Client: An aspartate juts from a loop of my target, a histidine kinase from Alphaproteobacteria. How does my nanobody meet it?

Target: MTLGGDGTAAFGRPGGESSRKACTRPIDLAHLSRQTLGDREIEREVLDLFVQQAVSVCDQLGAASPVERLRLAHALKGAARGVGAFAIADCVGRIETQPDDSGAVRHLSALIEEARDFIASISR

Starting nanobody: EVQVVESGGGLVQPGGSLRLSCAASGFPSTGRFLGMAWYRQAPGNQHERVAIIYNSGSTEYPDSVKGRFTISRDNAKNTGYLQMNSLKSEDTAVYYCARLVGDLTTFEVKSYWGQGTQVTVSS

Predicted complex (target, then binder):
């Protein structure tokens, strides 16, 4: 029962199939559930904390300098990978490499709202 | 280094009681306690969670032990407990304490486990 704490290749291994998996869900619950031993209350607490941070970062990005955008994006990328929000992690990765890209910032806002809606839907 | 150590296992007659302890230390300062759980495993079976206590203080138990087992924490000693009453032969297993800790910077959740303590209900 050893956990791979660094998140290496936690997603399903692709076989020889041509279809690349497209994680359409805002959060990979299998990823998160492995870390939380399947406990829904712990998952909810972690997800609530993540959304709080993601919204805070997104609110700060609009007024932030390019240097601050890089710092904020880097921090959110780590958090997003930790909870399994890989679409958000990918989006902030683009901001990290191109901090002036206002389109990526708008896309991030949409992804955070999708994640928010998703978390609300599974908490009912 | 994180250490989790169970104690208090042993041999007991059906209907008897045992109290297990789970002492823990060495958690990083960025770690947030999320929950503590007791699991058990009998030979040939998968792990079964028998109790959890959350950071909030709320608790959960499966029907197989509800009313007989009680989980608690002593915050001052960083120690958790499992009080097991009205023990039955089917409670015979190795009992493991698991601590779930979230990292406030990476949002990764890690579980830390002890080595286990044997509980045997004789019959």
């Amino acid at each position: 029962m050893t956990l791979g704490g660094d998140g290496t290749a936690a997603f399903g291994r692709p076989g020889g199939e041509s279809s690349r998996k497209a994680c359409t869900r805002p959060i990979d619950l299998a990823h998160l559930s492995r870390q939380t031993l399947g406990d829904r209350e712990i998952e909810r607490e972690v997800l609530d904390l993540f959304v709080q941070q993601a919204v805070s970062v997104c609110d700060q990005l609009g007024a932030a300098s390019p240097v601050e955008r890089l710092r904020l994006a880097h921090a959110l990328k780590g958090a997003a990978r930790g909870v399994g929000a890989f679409a958000i992690a990918d989006c902030v990765g683009r901001i990290e490499t191109q901090p002036d890209d206002s389109g990526a910032v708008r896309h991030l806002s949409a992804l955070i709202e999708e994640a928010r809606d998703f978390i609300a839907s599974i908490s009912r | 280094e994180v250490q989790v150590v169970e104690s208090g296992g042993g041999l007991v007659q059906p209907g008897g009681s045992l109290r297990l302890s789970c002492a823990a230390s060495g958690f990083p300062s960025t770690g947030r306690f999320l929950g503590m759980a007791w699991y058990r495993q009998a030979p040939g079976n998968q792990h079964e969670r028998v109790a959890i206590i959350y950071n909030s203080g709320s608790t959960e138990y499966p029907d197989s032990v509800k009313g007989r087992f009680t989980i608690s924490r002593d915050n001052a000693k960083n120690t958790g407990y499992l009080q097991m009453n009205s023990l039955k032969s089917e409670d015979t297993a190795v009992y493991y304490c698991a601590r779930l800790v979230g990292d406030l910077t990476t949002f990764e959740v890690k579980s830390y486990w002890g080595q286990g303590t044997q509980v045997t209900v004789s019959s």

Consultant: That is target D39, which forms a salt bridge with binder R49 and a hydrogen bond with binder Y54. Most of the surrounding site is helical. Numbering runs sequentially along each chain, not by an antibody scheme. None of these binders has been made or assayed, so every structure and binding effect is a prediction.

Client: What does V109Y do in the binder's CDR3?

Consultant: That mutant is predicted to bind far more weakly. V109 rests against target Q35 and T36, and its backbone hydrogen-bonds to Q35. With tyrosine, the nanobody has no reliable placement; perhaps the ring is too bulky for so close an approach.

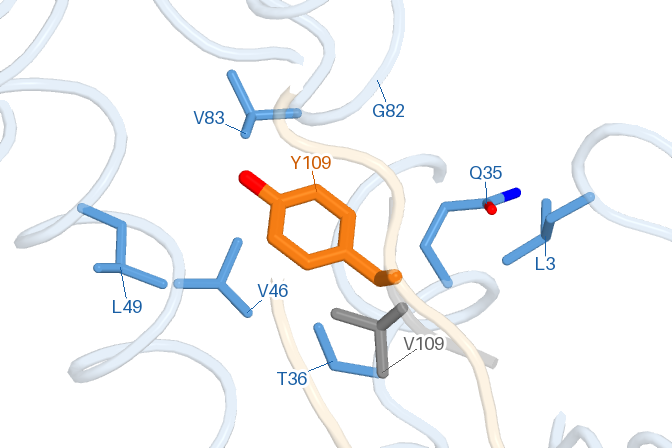
V109Y near target Q35 and T36, with the old side chain gray, the new one orange and target residues blue. Each close-up shows one of several predicted models, with close polar atoms joined by dashes; the text goes by what most predictions agree on, which may be fewer bonds.

Client: And F107Y, in the same loop?

Consultant: Predicted binding is far worse. F107 lies in a mostly hydrophobic patch of target L49, F50, Q53, A79 and V83. The mutant's contacts are uncertain, but burying a hydroxyl there without a partner would plausibly be costly.

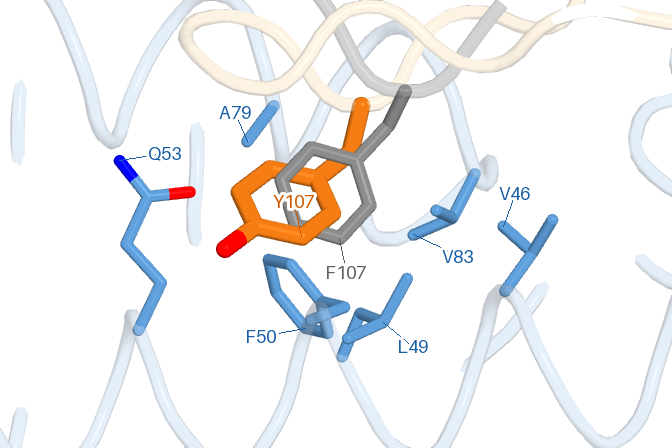
F107Y among target L49, F50, Q53, A79 and V83.

Client: How about I52N+F107L, which changes CDR2 as well?

Consultant: The pair is predicted to bind far worse. Binder I52 only grazes target D39 and I42, and asparagine makes that spot polar, while leucine offers less surface than the F107 ring. No dependable complex emerges, and this mutant cannot separate the two effects.

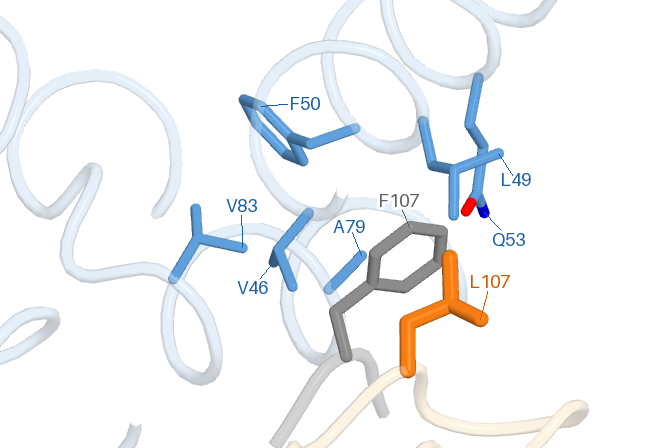
F107L laid onto the earlier design's pose, near target L49, F50 and V83.

Client: What about Y54K+F107Y?

Consultant: It is predicted to bind worse than the start, still our incumbent. Lysine replaces a CDR2 ring that lies against target D39, E41 and I42. The drop is smaller than with F107Y alone, so a positive charge may suit those acids, though the geometry is too uncertain to tell.

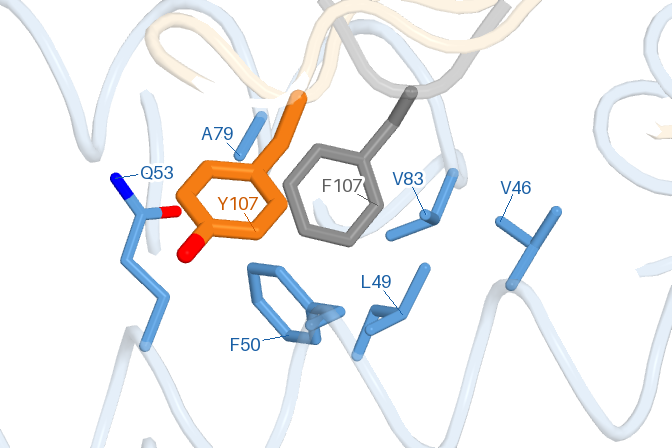
The F107Y mutation of this pair, with target L49, F50 and Q53.

Client: How does E108L in CDR3 fare?

Consultant: Much weaker binding is predicted. E108 just brushes target Q35 and G82, so its contacts do not explain why the leucine mutant lacks a settled position.

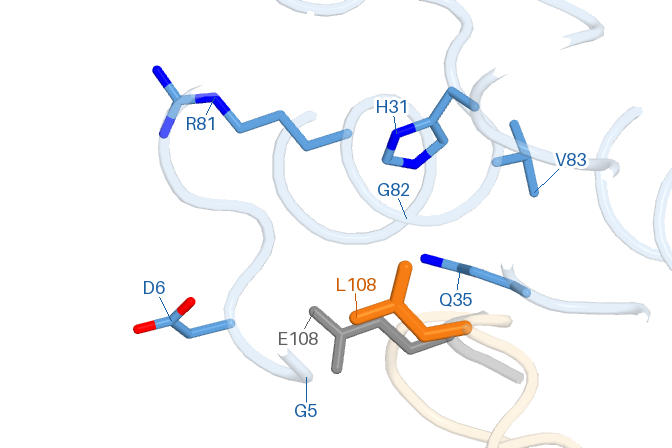
E108L overlaid on the earlier design's pose, near target Q35, R81 and G82.

Client: What happens with F107R?

Consultant: This one is predicted to bind far more weakly, with no trustworthy arrangement on the target. Arginine would bring a charge among target L49, F50 and V83, which probably cannot compensate for the water it must shed.

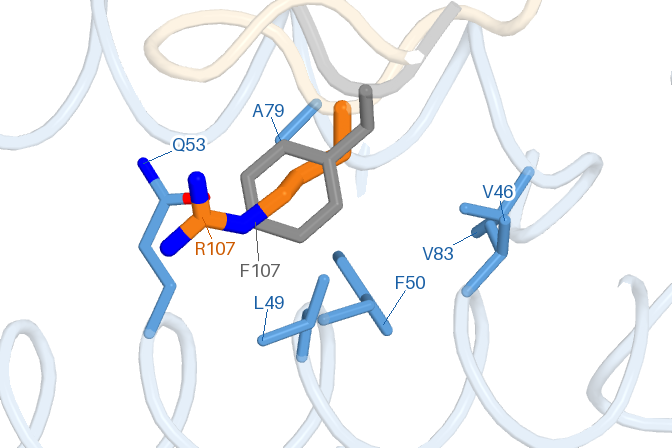
F107R beside target V46, L49, F50 and V83.

Client: And R32K, in CDR1?

Consultant: It is predicted to bind far worse. R32 makes a salt bridge with target E45 and leans on L49. Lysine keeps the charge, yet the binding mode becomes unclear, suggesting that arginine's reach or flat tip matters.

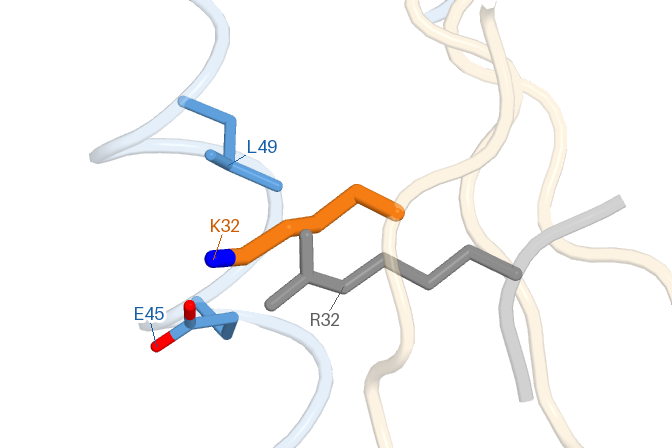
R32K with target E45 and L49.

Client: What does I52V do?

Consultant: The prediction is much weaker binding. Valine removes just one carbon from a side chain in light contact with target D39 and I42, yet no convincing fit remains. Those contacts hardly explain it; isoleucine may support neighbouring binder residues.

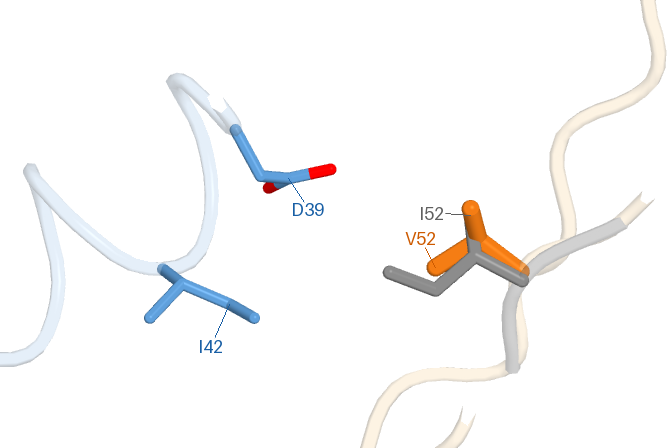
I52V laid onto the earlier design's pose, beside target D39 and I42.

Client: And V109H?

Consultant: Histidine there is predicted to bind far worse. Like tyrosine, it leaves the docking unresolved, so the surface at target Q35 and T36 seems to prefer valine's compact, nonpolar shape.

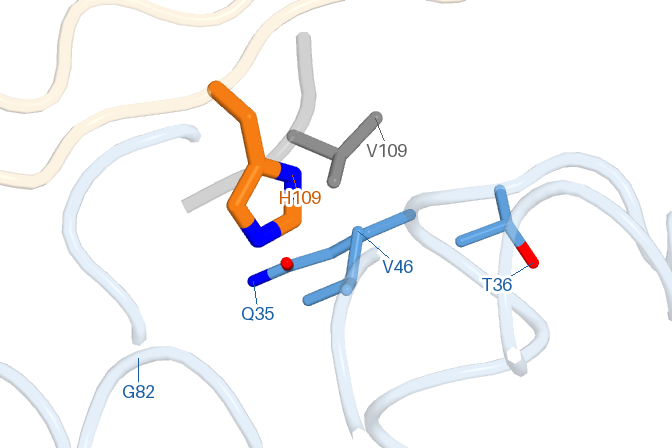
V109H superimposed on the earlier design's pose, near target Q35 and T36.

Client: How about N55S+S111V, in CDR2 and CDR3?

Consultant: This mutant is predicted to bind more tightly and becomes the incumbent. N55 only skims target E45, whereas S55 hydrogen-bonds to it. S111 scarcely reaches target L3 and L37, whereas V111 settles against L37, a natural partner for a nonpolar side chain. Either mutation, or both, could be responsible.

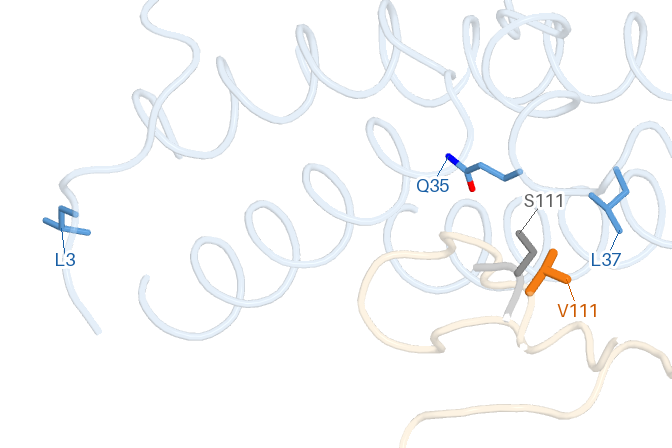
S111V with target L3, Q35 and L37.

Client: What does L104N in CDR3 do on that background?

Consultant: It is predicted to bind better, and it is carried forward. L104 has marginal contact with target Q53, and N104 has no consistent partner, so the contacts do not explain the gain. A polar residue may simply suit an exposed loop position.

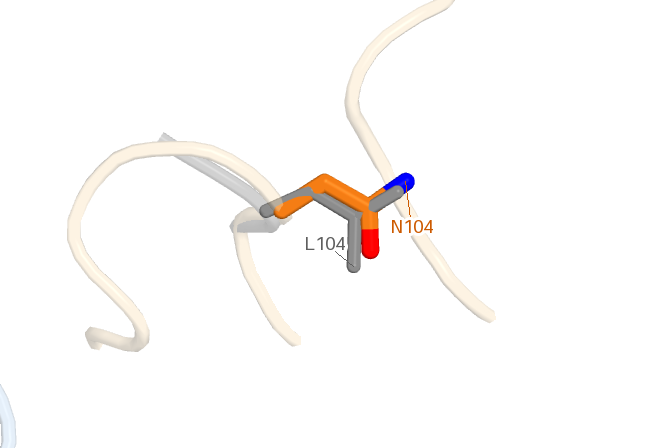
L104N, with no target residue close enough to draw.

Client: What about V109N?

Consultant: Predicted binding is far weaker than the incumbent's, and the complex is ill-defined. Asparagine is close to valine in size, so bulk alone cannot account for this position. Valine's branched hydrocarbon may both fit target Q35 and T36 and steady the backbone hydrogen bond.

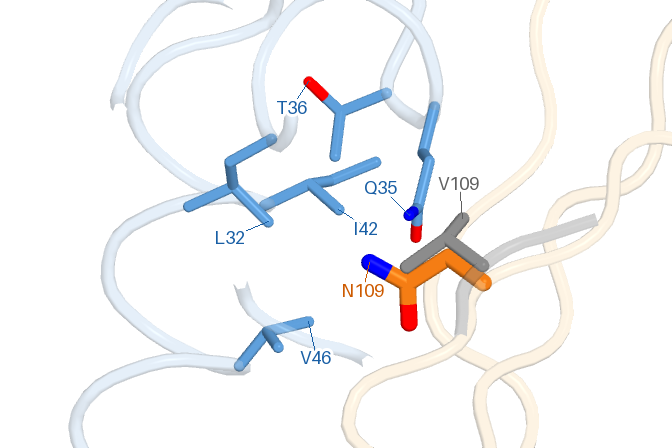
V109N laid onto the earlier design's pose, near target L32, Q35 and T36.

Client: And I52N by itself?

Consultant: Alone, it is predicted to bind far worse, again without a reliable placement. As both valine and asparagine fare badly, isoleucine's full nonpolar shape probably matters more than its faint contact with target D39 and I42 suggests.

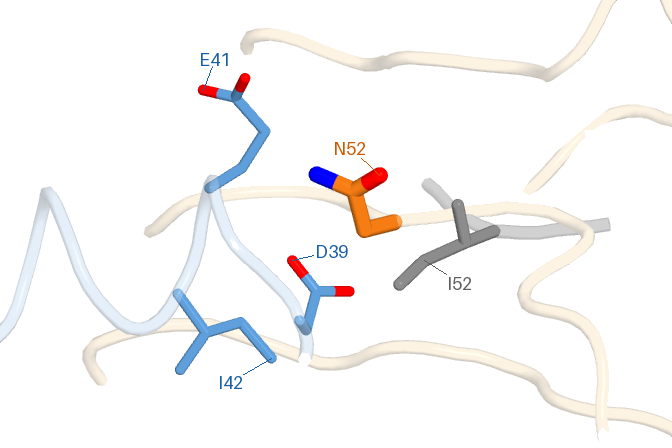
I52N near target D39, E41 and I42.

Client: How does T105L in CDR3 compare?

Consultant: It is predicted to bind about as well, so the incumbent stays. Threonine grazes target A79, and leucine grazes both A75 and A79, apparently burying too little to matter.

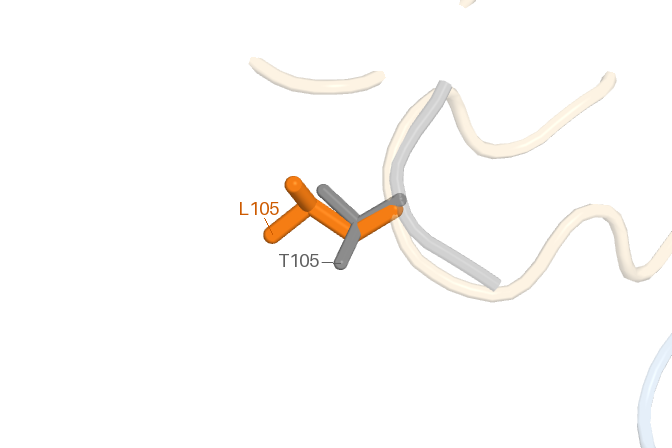
T105L, with no target residue within drawing range.

Client: And S58M in CDR2?

Consultant: Predicted binding is essentially unchanged, and serine stays. Methionine turns a glancing contact with target E41 into a fuller one, but a nonpolar chain probably gains little against a charged residue.

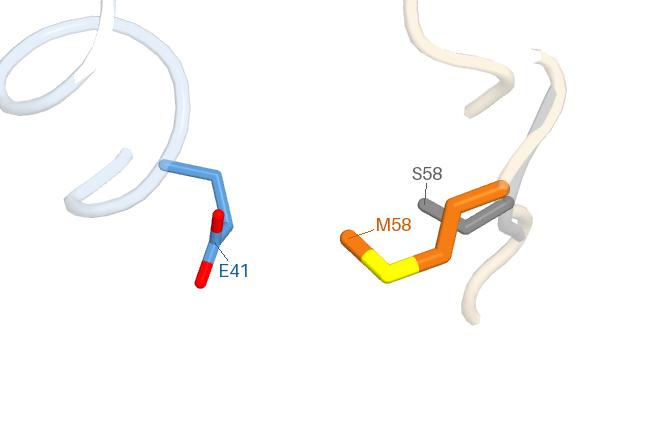
S58M beside target E41.

Client: What about L34F+F107Y, in CDR1 and CDR3?

Consultant: Together they are predicted to bind more weakly. In the incumbent, L34 meets target I42 and E45; F34 adds V46 and L49, and binder T106 gains target G78. However, Y107 keeps only L49 and Q53, losing F50, A79 and V83, and binder V109 loses its hydrogen bond to Q35. CDR3 seems to shift, consistent with F107Y alone, although L34F's own effect is unknown.

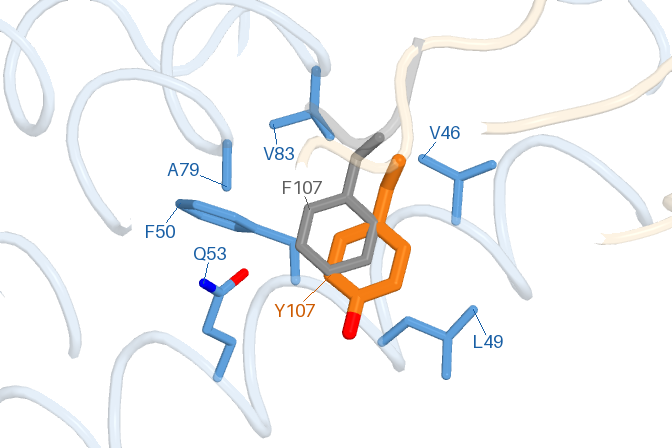
F107Y from this pair, with target L49, F50, Q53, A79 and V83.

Client: What does V111I do?

Consultant: It is predicted to bind worse, so valine remains. Both side chains lie against target L37, leaving the loss unexplained by contacts. The extra carbon may crowd that spot.

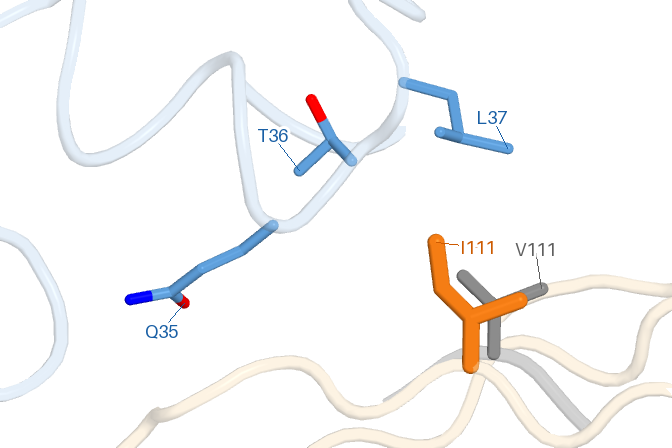
V111I near target Q35, T36 and L37.

Client: And L100Y in CDR3?

Consultant: Tighter binding is predicted, making this the incumbent. Tyrosine meets the same target residues as leucine, T36, L37 and I42, and its ring may cover them more fully. Binder Y39 loses contact with L37, while binder E60 is no longer close to target D39, possibly easing repulsion between the two acids.

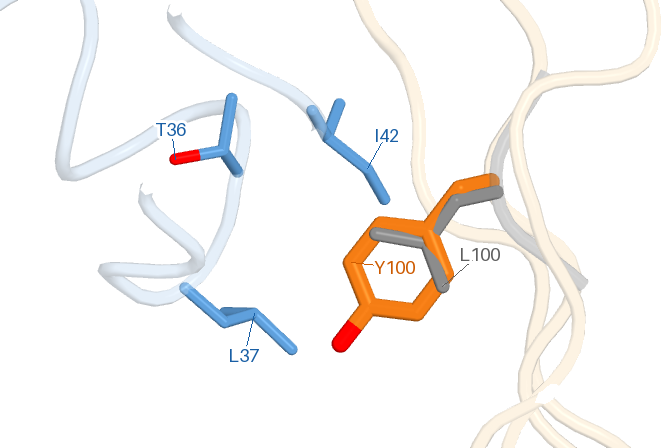
L100Y with target T36, L37 and I42.

Client: Which design is best overall?

Consultant: The one carrying N55S+L100Y+L104N+S111V. It is predicted to bind far better than the start, with a confidently modelled interface.

Its sequence: EVQVVESGGGLVQPGGSLRLSCAASGFPSTGRFLGMAWYRQAPGNQHERVAIIYSSGSTEYPDSVKGRFTISRDNAKNTGYLQMNSLKSEDTAVYYCARYVGDNTTFEVKVYWGQGTQVTVSS

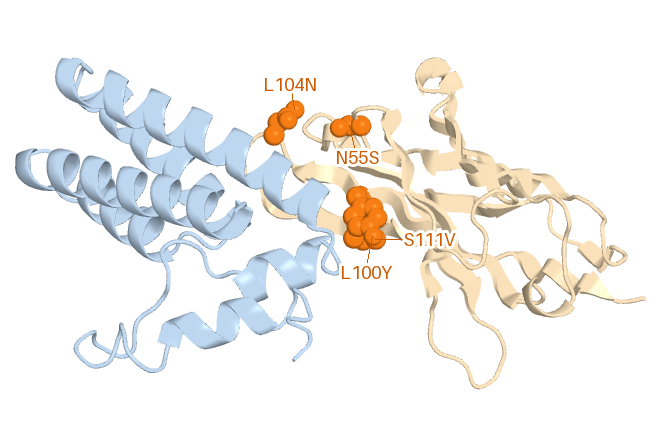
The whole final complex, with the target pale blue, the binder pale orange and side chains that differ from the start as orange spheres.

Client: So what does this target want from a binder?

Consultant: The predictions favor close hydrophobic packing, chiefly from CDR3. That means phenylalanine at binder 107 for the patch around target F50, and valine at 109 against target Q35 and T36. Binder Y100, V111 and framework W113 gather around target L37.

They also favor polar partners for the target's acids: binder R49 and Y54 for D39, and S55 for E45. Binder R32, I52 and E108 look worth keeping despite their modest contacts; in the final model R32 still meets target L49 but lacks its earlier salt bridge.

Binder position 104 prefers asparagine to leucine, while larger nonpolar residues at 105 and 58 add nothing evident. The predictions argue against a hydroxyl or charge at 107, rings or polar groups at 109, a smaller residue at 52, and extending valine to isoleucine at 111.